Side-chain swaps in a minibinder against a Bacillales ATPase

The target is an ATPase from Bacillales, possibly a single domain of it: MEKVKSQIEGKTLVVERSFNAPRALVFEAFSTPAHLEAWWGPAGWKTEVRTFEFEPGGTWHYKMTCVDKEQGDYYGMESWGKSTFLEIDPHRKIVYTDAFSDADGHVNPELPVMTITNEFVDIPNGTLFISRSEFTDAESLQQVVEMGAVEGFSSQLERLDAIVSR

The starting binder has 87 residues: MKFKQWTFLTLAVAPDFDFLNELIETMKELKEKHPEAFDYKKEKTEEEKKILRKFMNELYFIMMEYPQNPEKAKEFLREFIKKHLGR

Predicted complex (target, then binder):
């Protein structure tokens, strides 16, 4: 059985994955700094949450550092991200913007601000996670998909699964 | 690899059509060479997960370099292609 479904609805990418865990636990993995630091970054990277104001209008600012010495020139590289929460319906939905930032939290004004809607729905013996990402246009969405966004997201969600599926 | 950072890096390199096209072609070749590892619908073995993470992380590093040093990022991509795809 397929664990991940992906489809395009106009200029929105929809990715769905089931988890064999209660809705509240899956939601908590997105709403707690300690959990995010455990699964958010790629393997070989350490995630450190700088700011986490989990409320509408709040900011999530974090750093990822490559700690895999076998990556040569990439070892020690840093990447910063910043999000603003727009809507939080406890255990059901998180809506937030997504942007690349510097260490001081300055967002690059030349990049589009993307809105992500993550939903958590009860199913028999688990949770259906649904993520909707709206792009500027269908061409931008196509480029991101061609560069492996769904594969990367699926890999990241496997790490989340390991945390919530004791 | 985190979806939102991958998304922004892809869009940051998009105006350089030659670089973006080479990245897209590289991704197609990786999927052809390792179809099971890149099949997001499949429950993967540990080896397949390792393969996917390795290539996505290396491409992520190349894309991160582009905004700061485009010529170095192009050099890294050429070396990546030579090492892993034999071109």
């Amino acid at each position: 059985m397929e664990k991940v479904k992906s489809q395009i609805e106009g200029k929105t990418l929809v990715v769905e994955r089931s988890f064999n865990a209660p809705r509240a636990l899956v939601f908590e993995a997105f709403s707690t700094p300690a959990h995010l630091e455990a699964w958010w970054g790629p393997a070989g990277w350490k995630t450190e949450v700088r700011t986490f104001e989990f409320e509408p209008g709040g900011t999530w600012h974090y750093k990822m550092t490559c700690v895999d010495k076998e990556q040569g020139d990439y070892y020690g590289m840093e990447s910063w991200g910043k999000s603003t929460f727009l809507e939080i319906d406890p255990h059901r939905k998180i809506v937030y913007t997504d942007a690349f930032s510097d260490a001081d939290g300055h967002v690059n004004p030349e990049l589009p601000v993307m809105t992500i809607t993550n939903e958590f729905v009860d199913i028999p013996n688990g949770t259906l996670f649904i993520s909707r990402s709206e792009f500027t246009d269908a061409e931008s969405l196509q480029q991101v998909v061609e560069m492996g966004a769904v594969e990367g997201f699926s890999s990241q969600l496997e790490r989340l699964d390991a945390i919530v599926s004791r | 690899m985190k979806f939102k950072q991958w998304t922004f890096l892809t869009l940051a390199v998009a105006p350089d059509f030659d670089f973006l096209n080479e990245l897209i072609e590289t991704m197609k070749e990786l999927k052809e060479k390792h179809p099971e590892a890149f099949d997001y619908k499949k429950e993967k073995t540990e080896e397949e997960k390792k393969i996917l993470r390795k290539f996505m992380n290396e491409l992520y590093f190349i894309m991160m370099e582009y905004p700061q040093n485009p010529e170095k990022a192009k050099e890294f991509l050429r070396e990546f292609i030579k090492k892993h795809l034999g071109r």

The site spans target helices bearing Val144, Met147 and Glu151, strands bearing Trp45, Asp98 and Phe100, and nearby loops. The binder meets it mainly with its first three helices and the loop after helix 2. Every structure and outcome described here is computed rather than measured. Each design is built on, and compared with, the best one so far, called the template.

Is the binder predicted to bind the target better with F8Q?

Result: Yes, far better. In helix 1, binder Phe8 lies against target Asp98, Ala99, Phe100 and Met114. Glutamine stays against Phe100 and Met114 and adds hydrogen bonds to the target backbone at Asp98 and Pro112. Its amide probably satisfies polar backbone groups that a phenyl ring can only cover. F8Q enters the template.

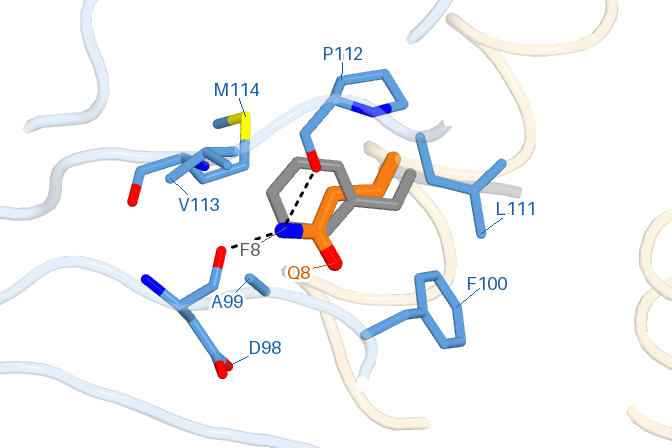
F8Q beside target Asp98, Phe100, Pro112 and Met114, with the old side chain gray, the new one orange and target residues blue. Here and below, any dashes link polar atoms that lie close in one sampled model; the text counts only contacts that most of the models share.

Should I prioritize I24V+F61D when choosing which binders to make?

Result: No, deprioritize it; predicted binding falls sharply. In the template, Ile24 of helix 2 touches target Glu146 and Met147, while Phe61 of helix 3 rests among target Trp45, Cys66, Tyr74 and Met77. The variant cannot be placed reliably, so its contacts are unknown. A carboxylate in that largely nonpolar patch is a plausible cost, but the shorter valine may also contribute.

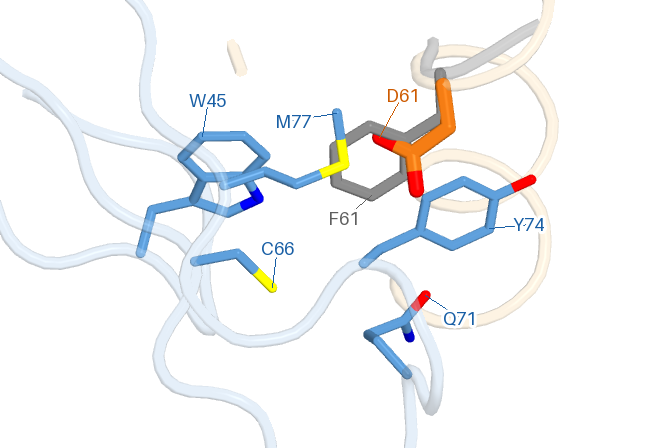
F61D laid onto the template's pose, near target Trp45, Cys66, Tyr74 and Met77.

How does W6T+T10I fare against the target compared with the template?

Result: It is predicted to fare far worse. Binder Trp6 in helix 1 covers target Met147 and Ala149 and hydrogen-bonds to the Met147 backbone, whereas threonine makes no lasting contact. Binder Ile10 keeps the contacts of Thr10 with target Val144 and Met147 and adds Gln143. Binder Gln8 also loses its hold on target Pro112 and Met114. Removing the indole looks the likelier cause, though the swaps are not separated.

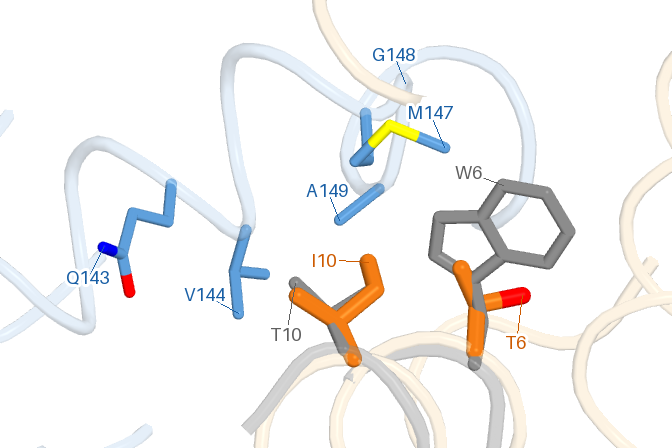
W6T+T10I beside target Gln143, Val144, Met147 and Ala149.

What is the verdict on M27L: tighter, looser, or the same binding?

Result: Much looser, in the prediction. Binder Met27 in helix 2 meets target Met147, but leucine only grazes target Glu146. The binder shifts, and its Lys4, Trp6 and Tyr40 each lose contact with part of the site. Leucine is also hydrophobic, so methionine's reach and unbranched shape may be what matters.

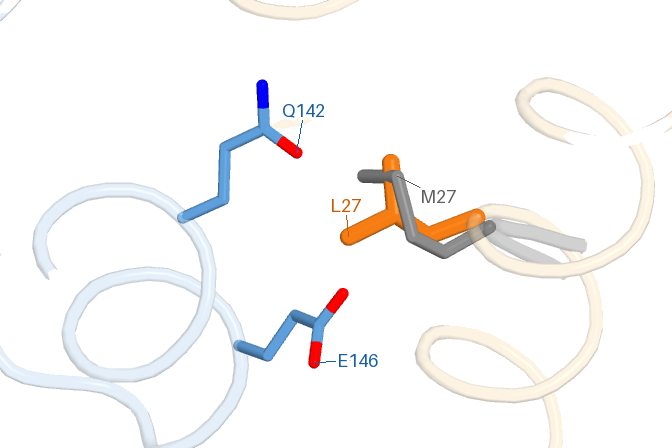
M27L near target Gln142 and Glu146, with the old binder laid onto the new pose.

What would you expect if P67L were applied to the binder and then tested against the target?

Result: Expect stronger binding, probably. Binder Pro67 in helix 3 hardly reaches target Leu111, whereas leucine settles against it. Binder Met64 also gains contact with target Phe100, although binder Gln8 no longer rests against target Pro112. The longer nonpolar side chain likely covers the hydrophobic loop residue more fully. P67L joins F8Q in the template.

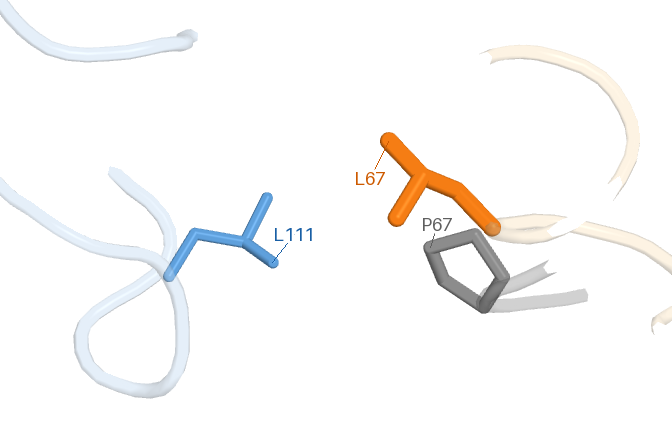
P67L beside target Leu111.

Does the binder bind the target better with F38D?

Result: No, its predicted binding is far worse. Binder Phe38, in the loop after helix 2, leans on target Glu151, while aspartate finds no stable partner. The salt bridge from binder Lys31 to Glu151 disappears, and binder Tyr40 leaves target Val4 and Ser6. A new salt bridge between binder Lys50 and target Glu70 does not appear to compensate. Losing the ring and placing an acid near Glu151 may both unsettle the loop.

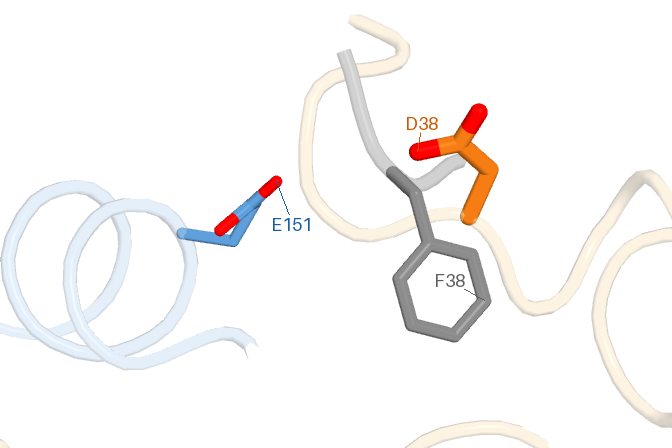
F38D beside target Glu151.

Should I prioritize K2S when choosing which binders to make?

Result: No particular reason; predicted binding is about unchanged. Binder Lys2, just before helix 1, touches target Trp40 and Met64, and serine keeps only Trp40. The long, charged side chain seems to add little. The template stays as it is.

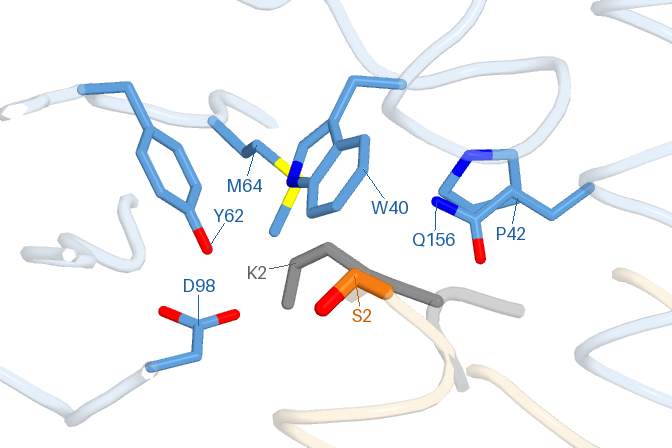
K2S near target Trp40, Met64 and Asp98.

Briefly, how does F38E fare compared with the template?

Result: It fares far worse in the prediction. Glutamate fails to keep the contact of binder Phe38 with target Glu151, and binder Tyr40 comes away from target Val4, Ser6 and Val150. Binder Asn57 gains a hydrogen bond to target Trp45, apparently too little to help. Since both acids fare poorly, extra length seems no remedy for replacing this ring with a negative charge.

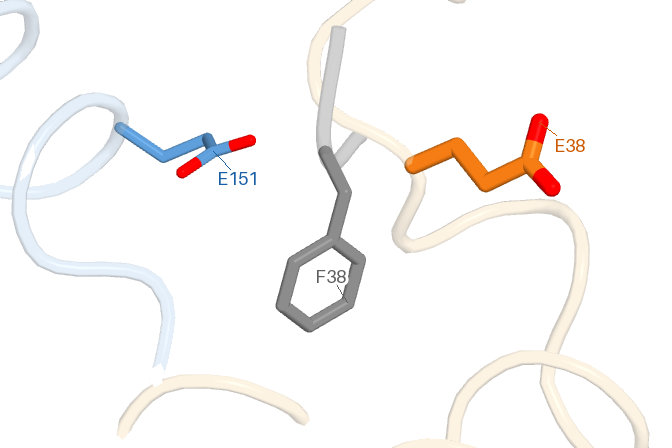
F38E beside target Glu151.

What is the verdict on T10V: tighter, looser, or the same?

Result: About the same predicted binding. In helix 1, binder Thr10 and its valine replacement both sit against target Val144 and Met147, though binder Met63 loses touch with Met147 in the variant. Valine has nearly the shape of threonine, which suggests that the hydroxyl is dispensable. The swap is not kept.

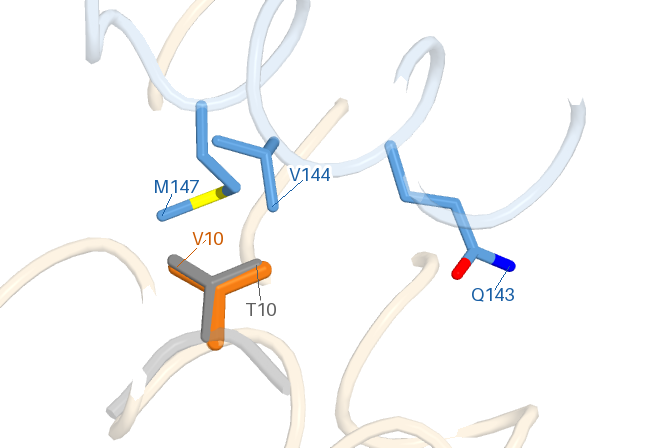
T10V beside target Gln143, Val144 and Met147.

What would you expect if the binder were tested with M63W?

Result: Expect much weaker binding, likely. Binder Met63 in helix 3 touches target Met147, as does tryptophan, and binder Thr10 gains contact with target Gln143. These contacts do not explain the drop. The rigid indole may be hard to accommodate where a flexible chain fits.

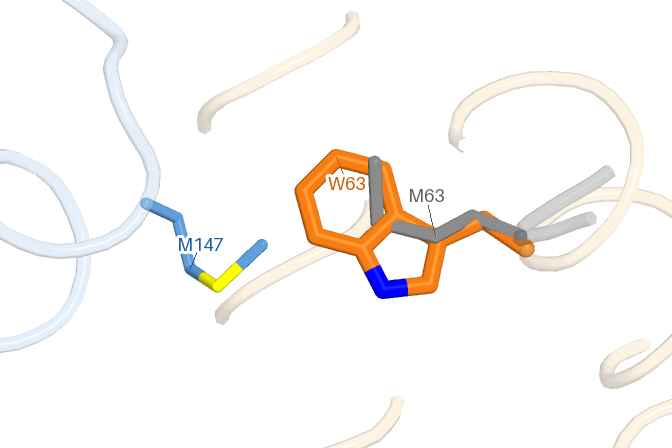
M63W beside target Met147.

Does the binder bind the target better with K2N+K4N?

Result: Yes, it is predicted to bind better. Where binder Lys2 simply touches target Trp40, Asn2 hydrogen-bonds to its backbone, still contacting target Met64. In helix 1, binder Lys4 lies along target Trp40, Tyr96, Asp98 and Ile116 and hydrogen-bonds to Tyr96. Asn4 covers less but hydrogen-bonds to both Tyr96 and Asp98, while binder Gln8 gives up its bond to the Asp98 backbone. Short amides may suit this polar patch, although neither swap can be credited alone. Both enter the template.

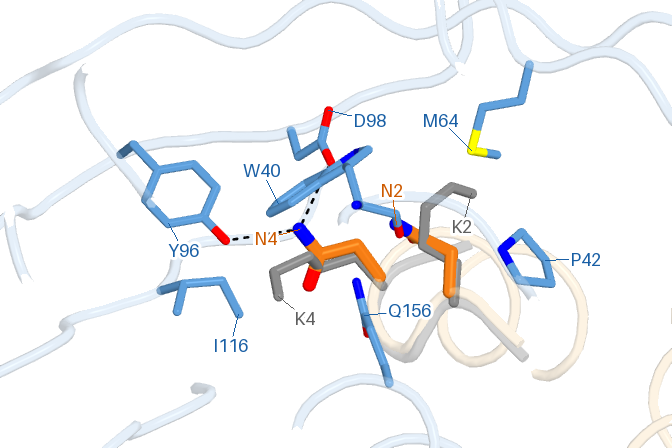
K2N+K4N near target Trp40, Met64, Tyr96 and Asp98.

Should I prioritize Q5E when choosing which binders to make?

Result: No particular reason; computed binding hardly changes. Like binder Gln5 in helix 1, glutamate touches target Met64 and Phe100 and hydrogen-bonds to target Ser79. Binder Gln8 moves its hydrogen bond from the target backbone at Phe100 to Asp98, and binder Tyr60 loses its bond to Ser79. The shared shape seems to matter more than the charge. The template keeps Gln5.

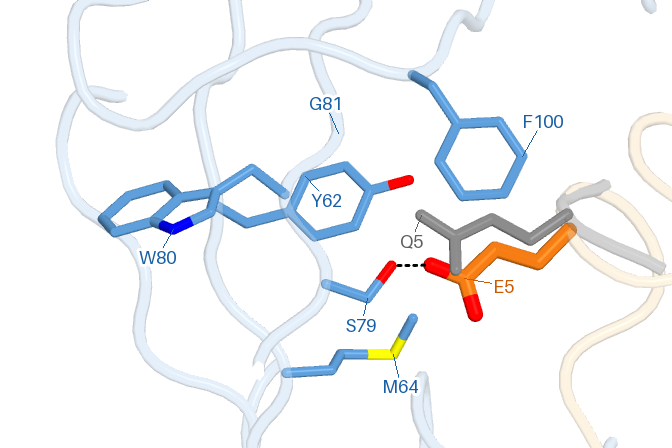
Q5E beside target Met64, Ser79 and Phe100.

How does K41S+R53E fare compared with the template?

Result: It is predicted to fare about equally. Binder Lys41, in a loop, contacts target Glu2, which serine only brushes. In helix 3, binder Glu53 keeps the contact of Arg53 with target Ala43, adding a hydrogen bond to target Ser155 and a salt bridge to Arg159. Binder Tyr40 trades its backbone hydrogen bond to target Ser154 for a bond to Ser6. Gains and losses may cancel, or all may be small. Neither swap is kept.

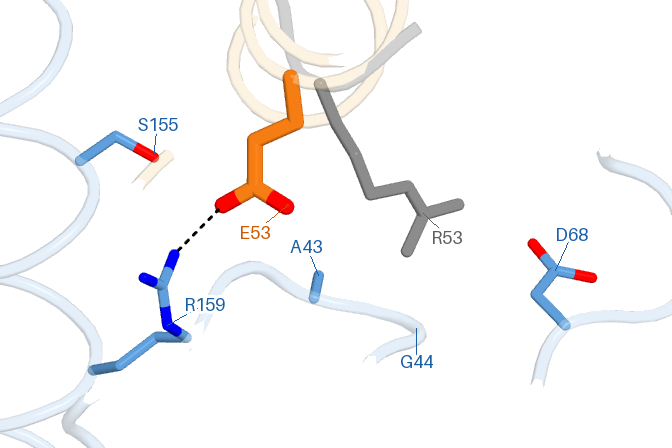
R53E near target Ala43, Ser155 and Arg159.

What is the verdict on T7A: tighter, looser, or the same?

Result: Much the same, as modelled. Binder Thr7 in helix 1 touches target Met114, Phe135 and Val144, and alanine retains all but Phe135. Elsewhere, binder Lys44 gains a salt bridge with target Glu158. A methyl group appears sufficient in this nonpolar spot, but the template keeps Thr7.

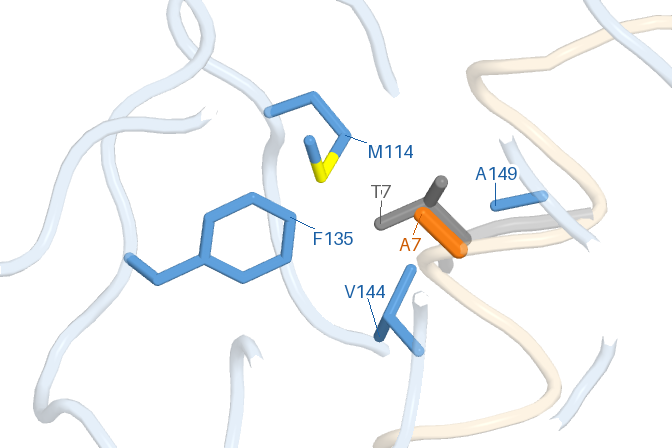
T7A beside target Met114, Phe135 and Val144.

What would you expect if R53E alone were applied to the binder?

Result: Expect roughly unchanged binding. Binder Glu53 again preserves arginine's contact with target Ala43 and pairs with target Arg159. Even with binder Lys41 intact, the salt bridge brings no clear benefit, perhaps because both charges must shed water to form it. The swap is not carried forward.

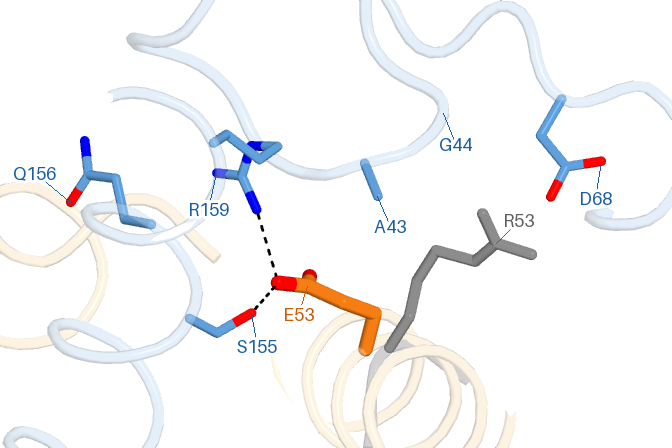
R53E near target Ala43, Gln156 and Arg159.

Does the binder bind the target better with N2E+N4S?

Result: No, predicted binding is about the same. Binder Glu2 touches target Trp40 and Met64, but lacks the hydrogen bond of Asn2 and brings a negative charge near target Asp98. Binder Ser4 keeps the bond of Asn4 to Asp98 but not to target Tyr96. New hydrogen bonds from binder Gln5 and Gln8 to the target backbone at Trp80 and Asp98 may offset these costs. Both asparagines stay in the template.

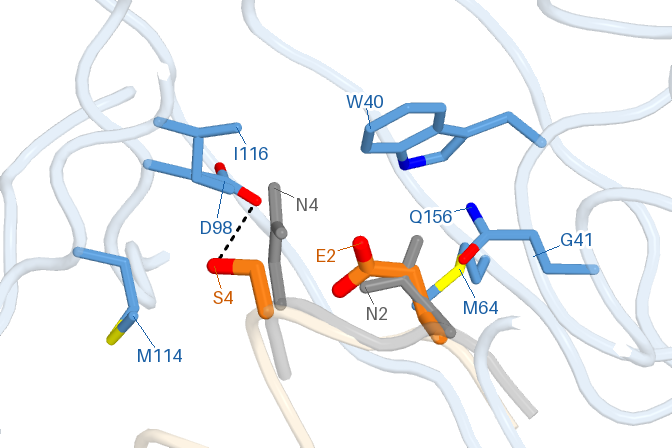
N2E+N4S near target Trp40, Met64 and Asp98.

Should I prioritize Y60F when choosing which binders to make?

Result: No particular reason; modelled binding is essentially unchanged. Binder Tyr60 in helix 3 rests on target Trp45 and hydrogen-bonds to target Ser79. Phenylalanine keeps only the Trp45 contact, while binder Gln5 gains a bond to the backbone of target Trp80. The hydroxyl seems optional when the ring remains. The template keeps Tyr60.

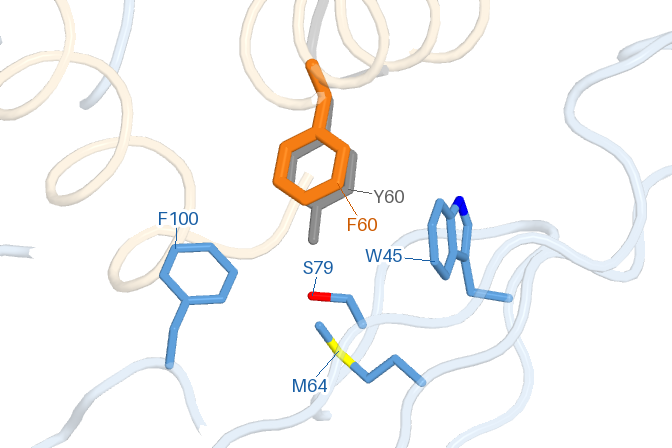
Y60F beside target Trp45 and Ser79.

Briefly, how does M1Q+F61L fare compared with the template?

Result: It fares about equally in the prediction. Binder Met1, at the chain's tip, touches target Ala149 and Gly152. Glutamine touches target Pro42 and Gly152, with a hydrogen bond between its own backbone and that of Gly152. Binder Phe61 lies against target Tyr74 and Met77, whereas leucine meets target Trp45, Gln71 and Tyr74. Leucine plausibly preserves enough hydrophobic cover, though it is not tested alone. Neither swap is kept.

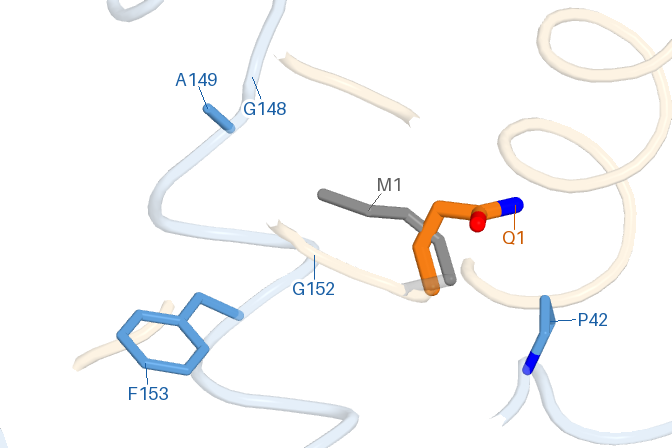
M1Q near target Pro42, Ala149 and Gly152.

The best design overall carries K2N+K4N+F8Q+P67L and is predicted to bind far better than the start, with a confidently modelled interface: MNFNQWTQLTLAVAPDFDFLNELIETMKELKEKHPEAFDYKKEKTEEEKKILRKFMNELYFIMMEYLQNPEKAKEFLREFIKKHLGR

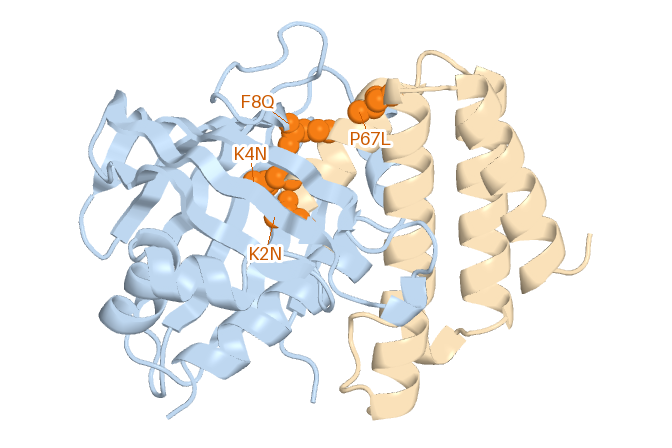
The final complex, with the target pale blue, the binder pale orange and the side chains of K2N+K4N+F8Q+P67L as orange spheres.

Against this target, the predictions favor polar groups facing the region around target Trp40, Tyr96, Asp98 and the Phe100 backbone. On the binder, that means glutamine at position 8 and asparagines at 2 and 4, where a glutamate and serine pair does about as well. They also favor hydrophobic cover: binder Leu67 on target Leu111, and binder Met27, Met63 and probably Trp6 around target Met147. Binder Phe38 appears to support the neighboring contacts of Lys31 and Tyr40.

The predictions tolerate Glu5, Ala7, Val10, Glu53 and Phe60 in the binder without rewarding them, and position 61 seems best kept hydrophobic. They disfavor an acid at 38, branched leucine at 27, bulky tryptophan at 63, and the pairs W6T+T10I and I24V+F61D.